Side-chain preferences of a minibinder against a Campylobacter XRE-family regulator

The target was an XRE-family transcriptional regulator from Campylobacter, or possibly one domain of it. Its binding site ran from the N-terminal loop across a largely helical surface, where aromatic and aliphatic side chains lay among charged ones.

Target sequence: MPGINYKDVLKEQLKDEEFKKEYDTLKDEFDLLNGLLKARNEANLTQASLAAKMGIKQSAVARIESGKLDIKYSTILSYLNACGKKIAII

Starting minibinder, 89 residues: SYFRLKVFFLYNFANGNYDTIIEAILKAQPEDVPEEEKEKIKKEFQEIFAKIEPNADKEVLEELLKLLKKYSKELYEVFKEIYDKYVAN

In silico complex, binder last:
């Protein structure tokens, strides 16, 4: 069955200098976003129950998780603390 | 910007982070779309992404194009460019 491996597509796109520059700028932010989603899933929390633990609206959790990246550090800490996670520098 | 969206899509799609893509699509829906309809949209994308493997079938990718066109013009344009370059010959 013919198909496309999108890891290979990404690798090819990284040869474009303009794409690579944007990728390098954004990768850490996207890795953080995916880490947040993983933390909530591992805590067995819905967006609604996480929002309740944080004392904020469900729509605010949805905004955090949508990848619109103007989120304050204190908000990220509150999110992770509600999921039972801590930030570590390695 | 278009490059930011392209990086967002390719990075998450290549790494199988489909829930991240779905949340962005749901957030982009008009505020007056009912939650029941948003759940329907979510399930449609989940079903297509469940058919995606490292070497995604061309027909599944065409289904994804159609669904993106319906719900997210911006992501449709990004995916269409990639599809035309790497899939459509």
């Amino acid at each position: 069955m013919p198909g496309i491996n999108y890891k290979d597509v990404l690798k090819e796109q990284l040869k474009d200098e303009e794409f690579k520059k944007e990728y390098d700028t954004l990768k850490d932010e996207f890795d953080l976003l995916n880490g947040l989603l993983k933390a909530r899933n591992e805590a067995n929390l819905t967006q609604a129950s996480l929002a309740a633990k944080m004392g904020i609206k469900q729509s605010a959790v949805a905004r955090i998780e949508s990848g619109k990246l103007d989120i304050k550090y204190s908000t990220i800490l509150s999110y992770l603390n509600a999921c039972g996670k801590k930030i570590a520098i390695i | 910007s278009y490059f930011r969206l392209k990086v967002f899509f390719l990075y998450n799609f290549a790494n199988g982070n489909y829930d991240t893509i779905i949340e962005a699509i749901l957030k982009a829906q008009p505020e007056d779309v009912p939650e029941e309809e948003k759940e329907k949209i979510k399930k449609e994308f989940q079903e297509i992404f469940a058919k995606i493997e490292p070497n995604a079938d061309k027909e599944v990718l065409e289904e994804l194009l159609k669904l993106l066109k319906k719900y997210s013009k911006e992501l449709y344009e990004v995916f269409k460019e990639i599809y035309d370059k790497y899939v459509a010959n």

Binder helix 1 lay along the target from Y6 to N34, helix 2 reached target L37 and S66, and a loop and helices 4 and 5 met the target's N-terminal region. Nothing was measured: the structures were predictions, and every binding outcome was inferred from them. Each mutant was made from, and compared with, the running best, initially the starting design.

V87L, in helix 5, was predicted to leave binding about the same. Leucine kept the contact with target I4 and also reached V9, but the extra reach brought no evident benefit.

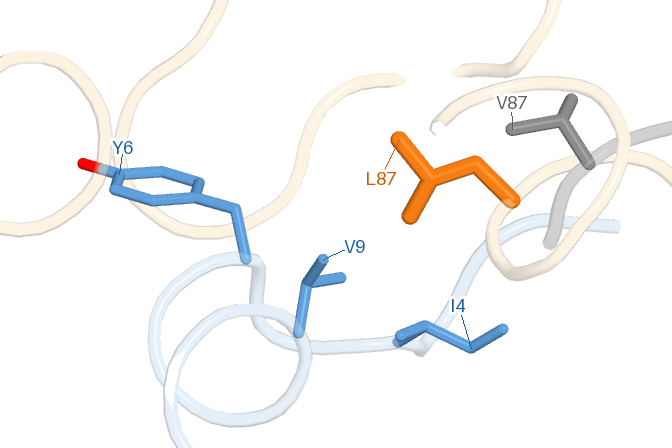
V87L beside target I4, Y6 and V9, with the old side chain gray, the new one orange and target residues blue. Throughout, dashed lines are the polar contacts of just the one model drawn; some don't hold up in repeat predictions, and the text doesn't count them.

The loop mutations A56T and D57L made little difference to predicted binding. Position 56 still formed a main-chain hydrogen bond with target I4, which needs no particular side chain, while position 57 gave up only a glancing contact with target M1.

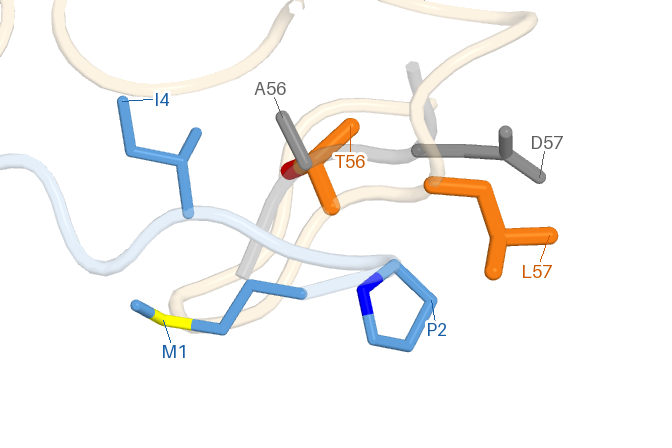
A56T and D57L beside target M1, P2 and I4.

Together, F13M in helix 1 and K27A in helix 2 were predicted to boost binding, and this mutant became the running best. Methionine rested against target Y6 as phenylalanine had. Alanine kept the contact with target S66 while removing a positive charge from beside target R63. Relief of that repulsion was a plausible cause, although neither mutation was tested alone.

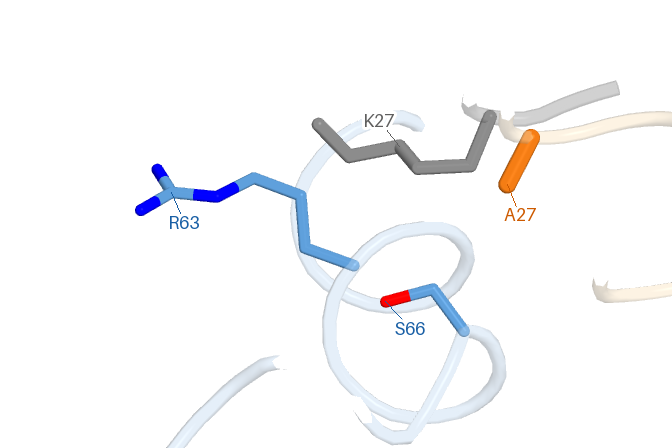
K27A beside target R63 and S66.

F3L, in helix 1, was predicted to boost binding and was carried forward. Leucine met the same target residues as phenylalanine, E18, F19 and E22. The smaller side chain may have fitted more comfortably, but the contacts did not explain the gain.

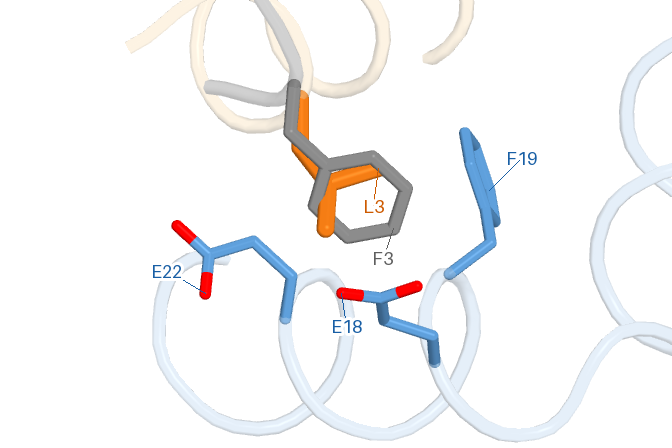
F3L beside target E18, F19 and E22.

With V7I in helix 1 and L61I in helix 4, predicted binding held steady. Binder I7 retained valine's contacts with target F19, E22, Y23 and L26 and added F30, while binder I61 stayed against target G3 and I4. Both sites apparently tolerated a conservative aliphatic exchange.

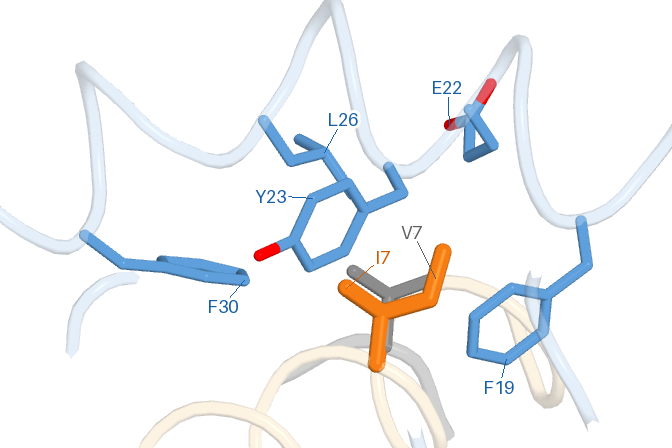
V7I among target F19, E22, Y23, L26 and F30.

T20W, in helix 2, was predicted to diminish binding. Tryptophan kept the packing against target L33 and L37, reached F30 and bonded to the backbone of E65, but gave up threonine's hydrogen bond to target N34. Binder N12 and N17 also lost hold of that asparagine, suggesting that the polar contacts around it were worth more than the added surface.

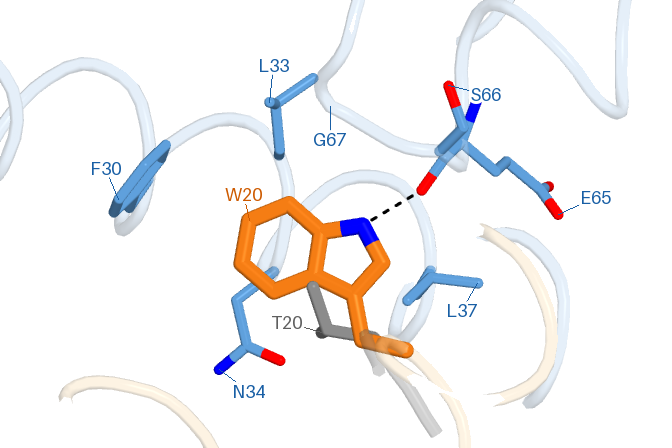
T20W among target F30, L33, N34, L37 and E65.

Combining E23A in helix 2 with K58E in helix 4 left modelled binding essentially unchanged. Alanine surrendered a salt bridge to target R40, a hydrogen bond to Q47 and packing against L37, but also removed a negative charge near target E65, so losses and relief may have cancelled. Position 58 had no lasting contact with the target in either form.

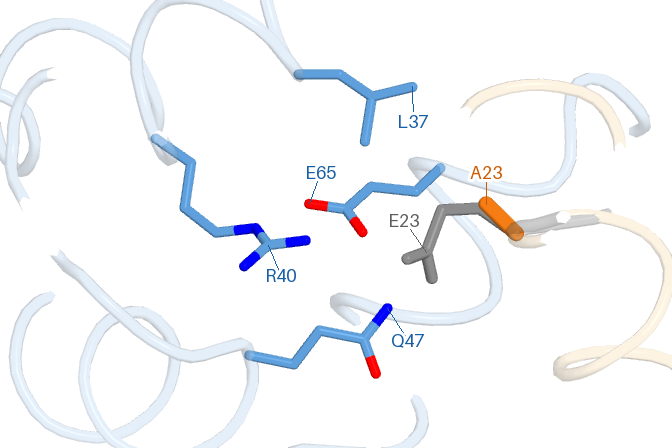
E23A beside target L37, R40, Q47 and E65.

The helix 1 pair K6N and V7F was predicted to diminish binding sharply. Asparagine lost lysine's hydrogen bond to target Q13 and only grazed F19. Phenylalanine added target F30 to valine's contacts, yet binder L3 parted from target E18 and F19, and binder Y86 lost its bond to target Q13. The ring may have crowded the helix, though its effect could not be separated from the loss of lysine.

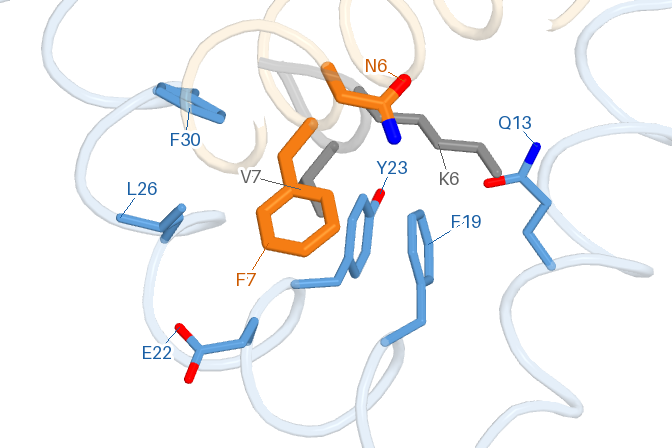
K6N and V7F among target Q13, F19, E22, Y23, L26 and F30.

E23R in helix 2, with L61M in helix 4, was predicted to diminish binding. Arginine still touched target L37, but lost the bond to Q47 and faced target R40 with a like charge where there had been a salt bridge. Methionine traded target G3 for Y6 while keeping I4. Repulsion seemed the likelier cause, without being isolated.

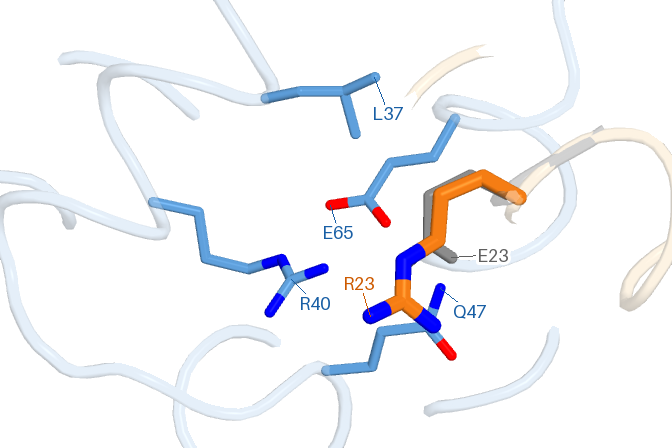
E23R beside target L37, R40, Q47 and E65.

A24L, in helix 2, had no appreciable effect on predicted binding. Alanine had scarcely reached target S66, whereas leucine lay against both S66 and K68. These polar partners probably offered a hydrophobic side chain little reward.

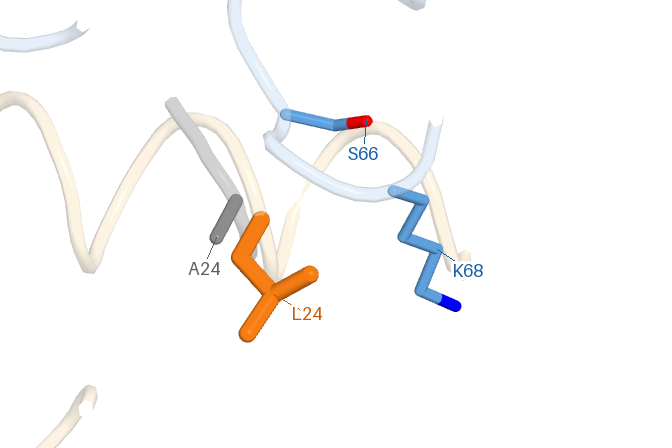
A24L beside target S66 and K68.

Pairing V7I with Y11V in helix 1 was predicted to diminish binding. Tyrosine had spanned target Y23, K27 and F30 and hydrogen-bonded to D31, and the valine replacing it kept only Y23. Binder I7 exchanged target L26 for F30. Because V7I had been tolerated in an earlier pair, the missing tyrosine was the more probable cause.

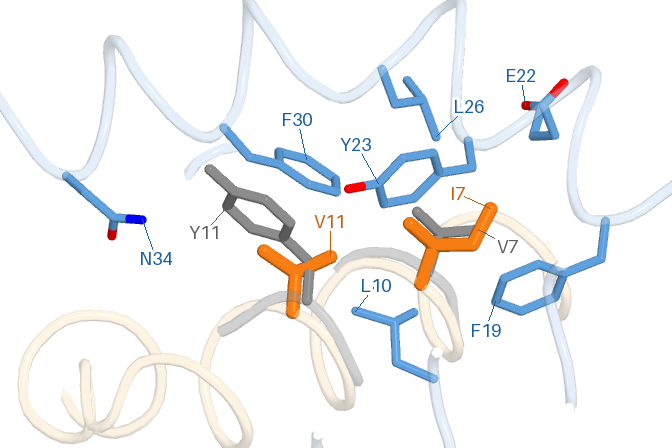
V7I and Y11V among target F19, E22, Y23, L26 and F30.

V7M in helix 1 and the loop mutation N55I were jointly predicted to diminish binding. Methionine reached target F30 at the expense of L26, and isoleucine settled against target G3 and N5. Meanwhile, binder L3 lost target E18 and E22, and binder K6 lost target F19. As with phenylalanine, a longer residue at position 7 may have unsettled its neighbours, although N55I could have contributed.

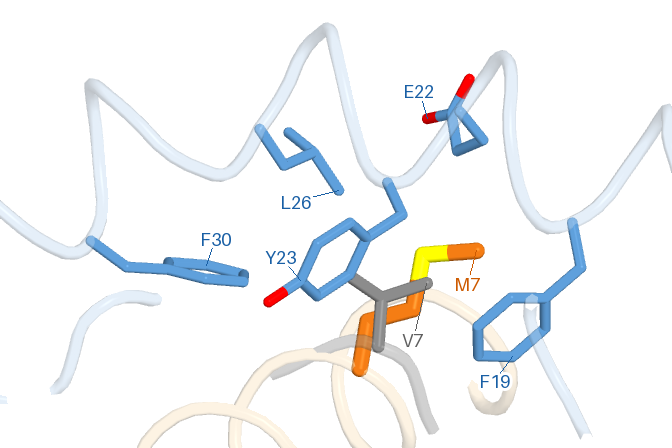
V7M among target F19, E22, Y23, L26 and F30.

The mutant carrying L64F in helix 4 and F79E in helix 5 was predicted to boost binding and became the running best. Glutamate preserved the packing against target Y6 and added a hydrogen bond, as suits a carboxylate near a tyrosine hydroxyl. Binder F9 and I52 also closed on that ring, and binder A56 regained its main-chain bond to target I4. Position 64 only brushed target Y6 before and after, but could have acted through the binder's internal packing, so the credit belonged to the pair.

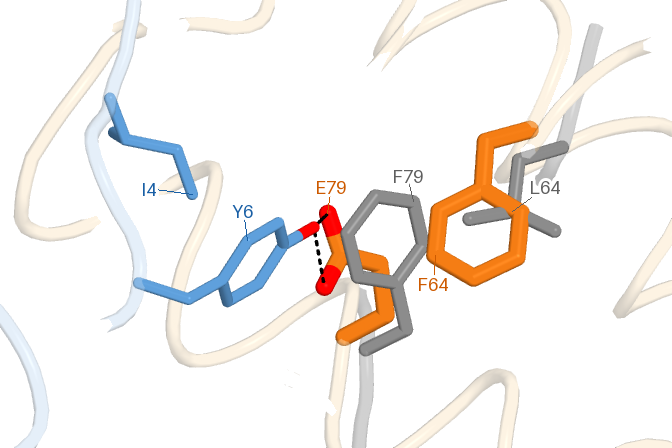
L64F and F79E beside target I4 and Y6.

Predicted binding stayed level with F9V in helix 1 and V87I in helix 5. Valine lost the contact with target Y6, while isoleucine sat more firmly against target G3 and I4, perhaps in compensation.

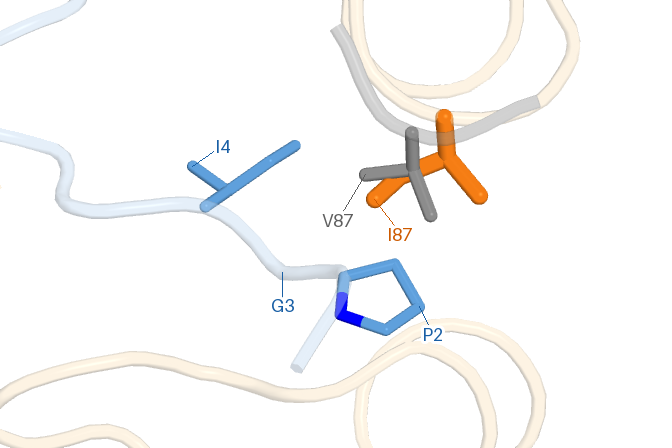
V87I beside target P2, G3 and I4.

E23M in helix 2, combined with Y86F in helix 5, was predicted to boost binding, and both were kept. Methionine gave up the polar bonds to target R40 and Q47, but still packed against L37 and E65 without bringing a like charge to the latter. Phenylalanine stayed on target V9 and E12 and lost the bond to Q13. Comparison with alanine and arginine at position 23 suggested a benefit from uncharged packing, though Y86F may have shared in the gain.

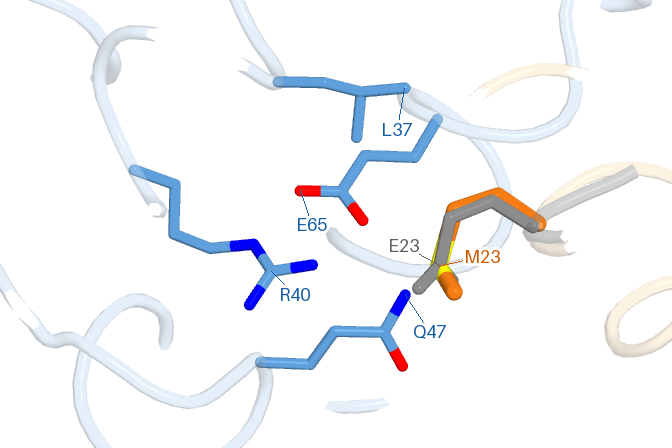
E23M beside target L37, R40, Q47 and E65.

The loop mutation A56S was predicted to be neutral for binding. Serine kept the main-chain bond with target I4 and added another through its hydroxyl, which may merely have repaid the cost of taking that group out of water.

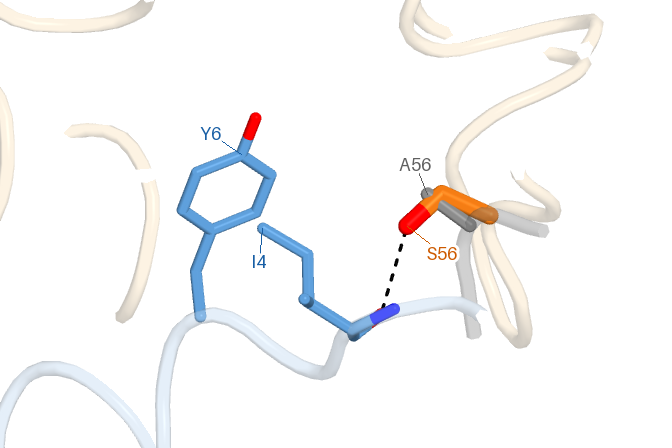
A56S beside target I4 and Y6.

V7L in helix 1, with D32E in a loop, scarcely altered predicted binding. Leucine held target F19, E22, Y23 and F30 but lost L26, consistent with some tolerance for branched aliphatic residues here. Neither acid at position 32 engaged the target consistently.

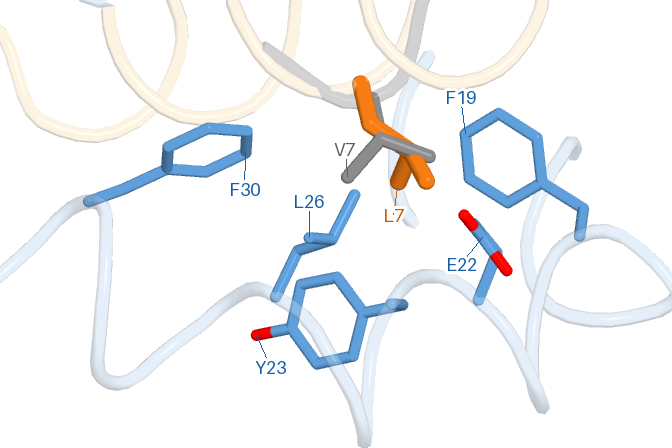
V7L among target F19, E22, Y23, L26 and F30.

Introducing M13Y in helix 1 and A27H in helix 2 was predicted to diminish binding. Tyrosine remained against target Y6, and histidine touched target R63 as well as S66, while binder I52 lost target Y6 and binder M23 lost target E65. The result mirrored the earlier gain from smaller residues at these positions and suggested crowding at one or both.

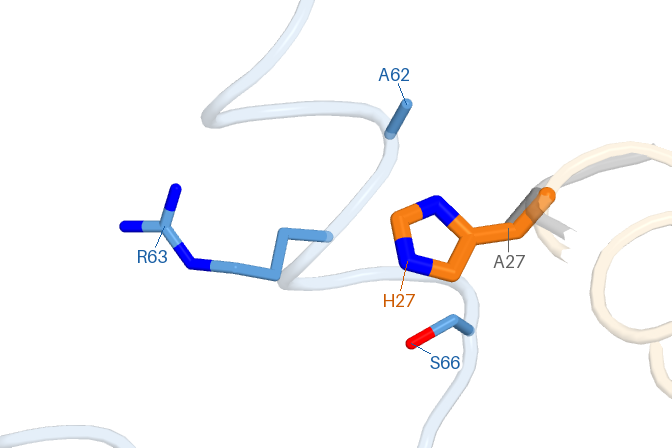
A27H beside target A62, R63 and S66.

The best design overall carried F3L, F13M, E23M, K27A, L64F, F79E and Y86F. It was predicted to bind far better than the start, and its interface was modelled with confidence.

Final sequence: SYLRLKVFFLYNMANGNYDTIIMAILAAQPEDVPEEEKEKIKKEFQEIFAKIEPNADKEVLEEFLKLLKKYSKELYEVEKEIYDKFVAN

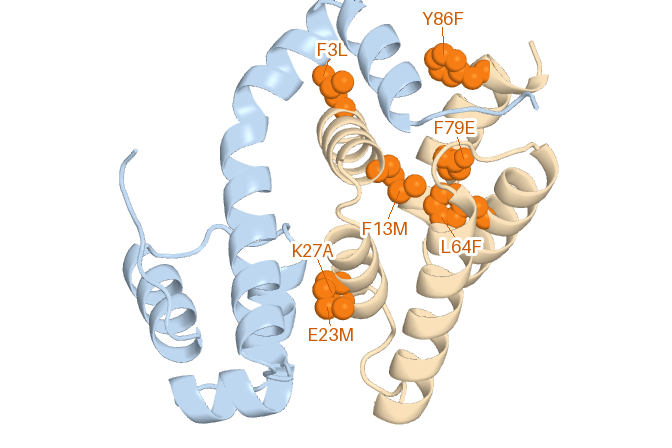
The final complex, with the target pale blue, the binder pale orange and side chains that differ from the start as orange spheres.

Overall, the predictions favoured a binder whose helix 1 carried the interface across target F19, Y23 and F30. That helix did best with leucine at 3, valine or a similar branched aliphatic residue at 7, and lysine at 6 and tyrosine at 11 bonding to target Q13 and D31, respectively. On helix 2, they favoured threonine at 20 for target N34, methionine at 23 between target L37 and E65, and alanine at 27 beside target S66. Around target Y6, the preferred combination included binder M13, F64 and a hydrogen-bonding E79, with binder F86 on target V9 and the backbone at 56 holding target I4. Most of these preferences rested on paired mutations.

The predictions disfavoured tryptophan at binder position 20, and mutants with long or aromatic residues at 7, shortened side chains at 6 or 11, positive charge near target R40 or R63, or added bulk at 13 and 27 together. Extra contacts at positions 24, 56 and 87 brought no clear predicted gain.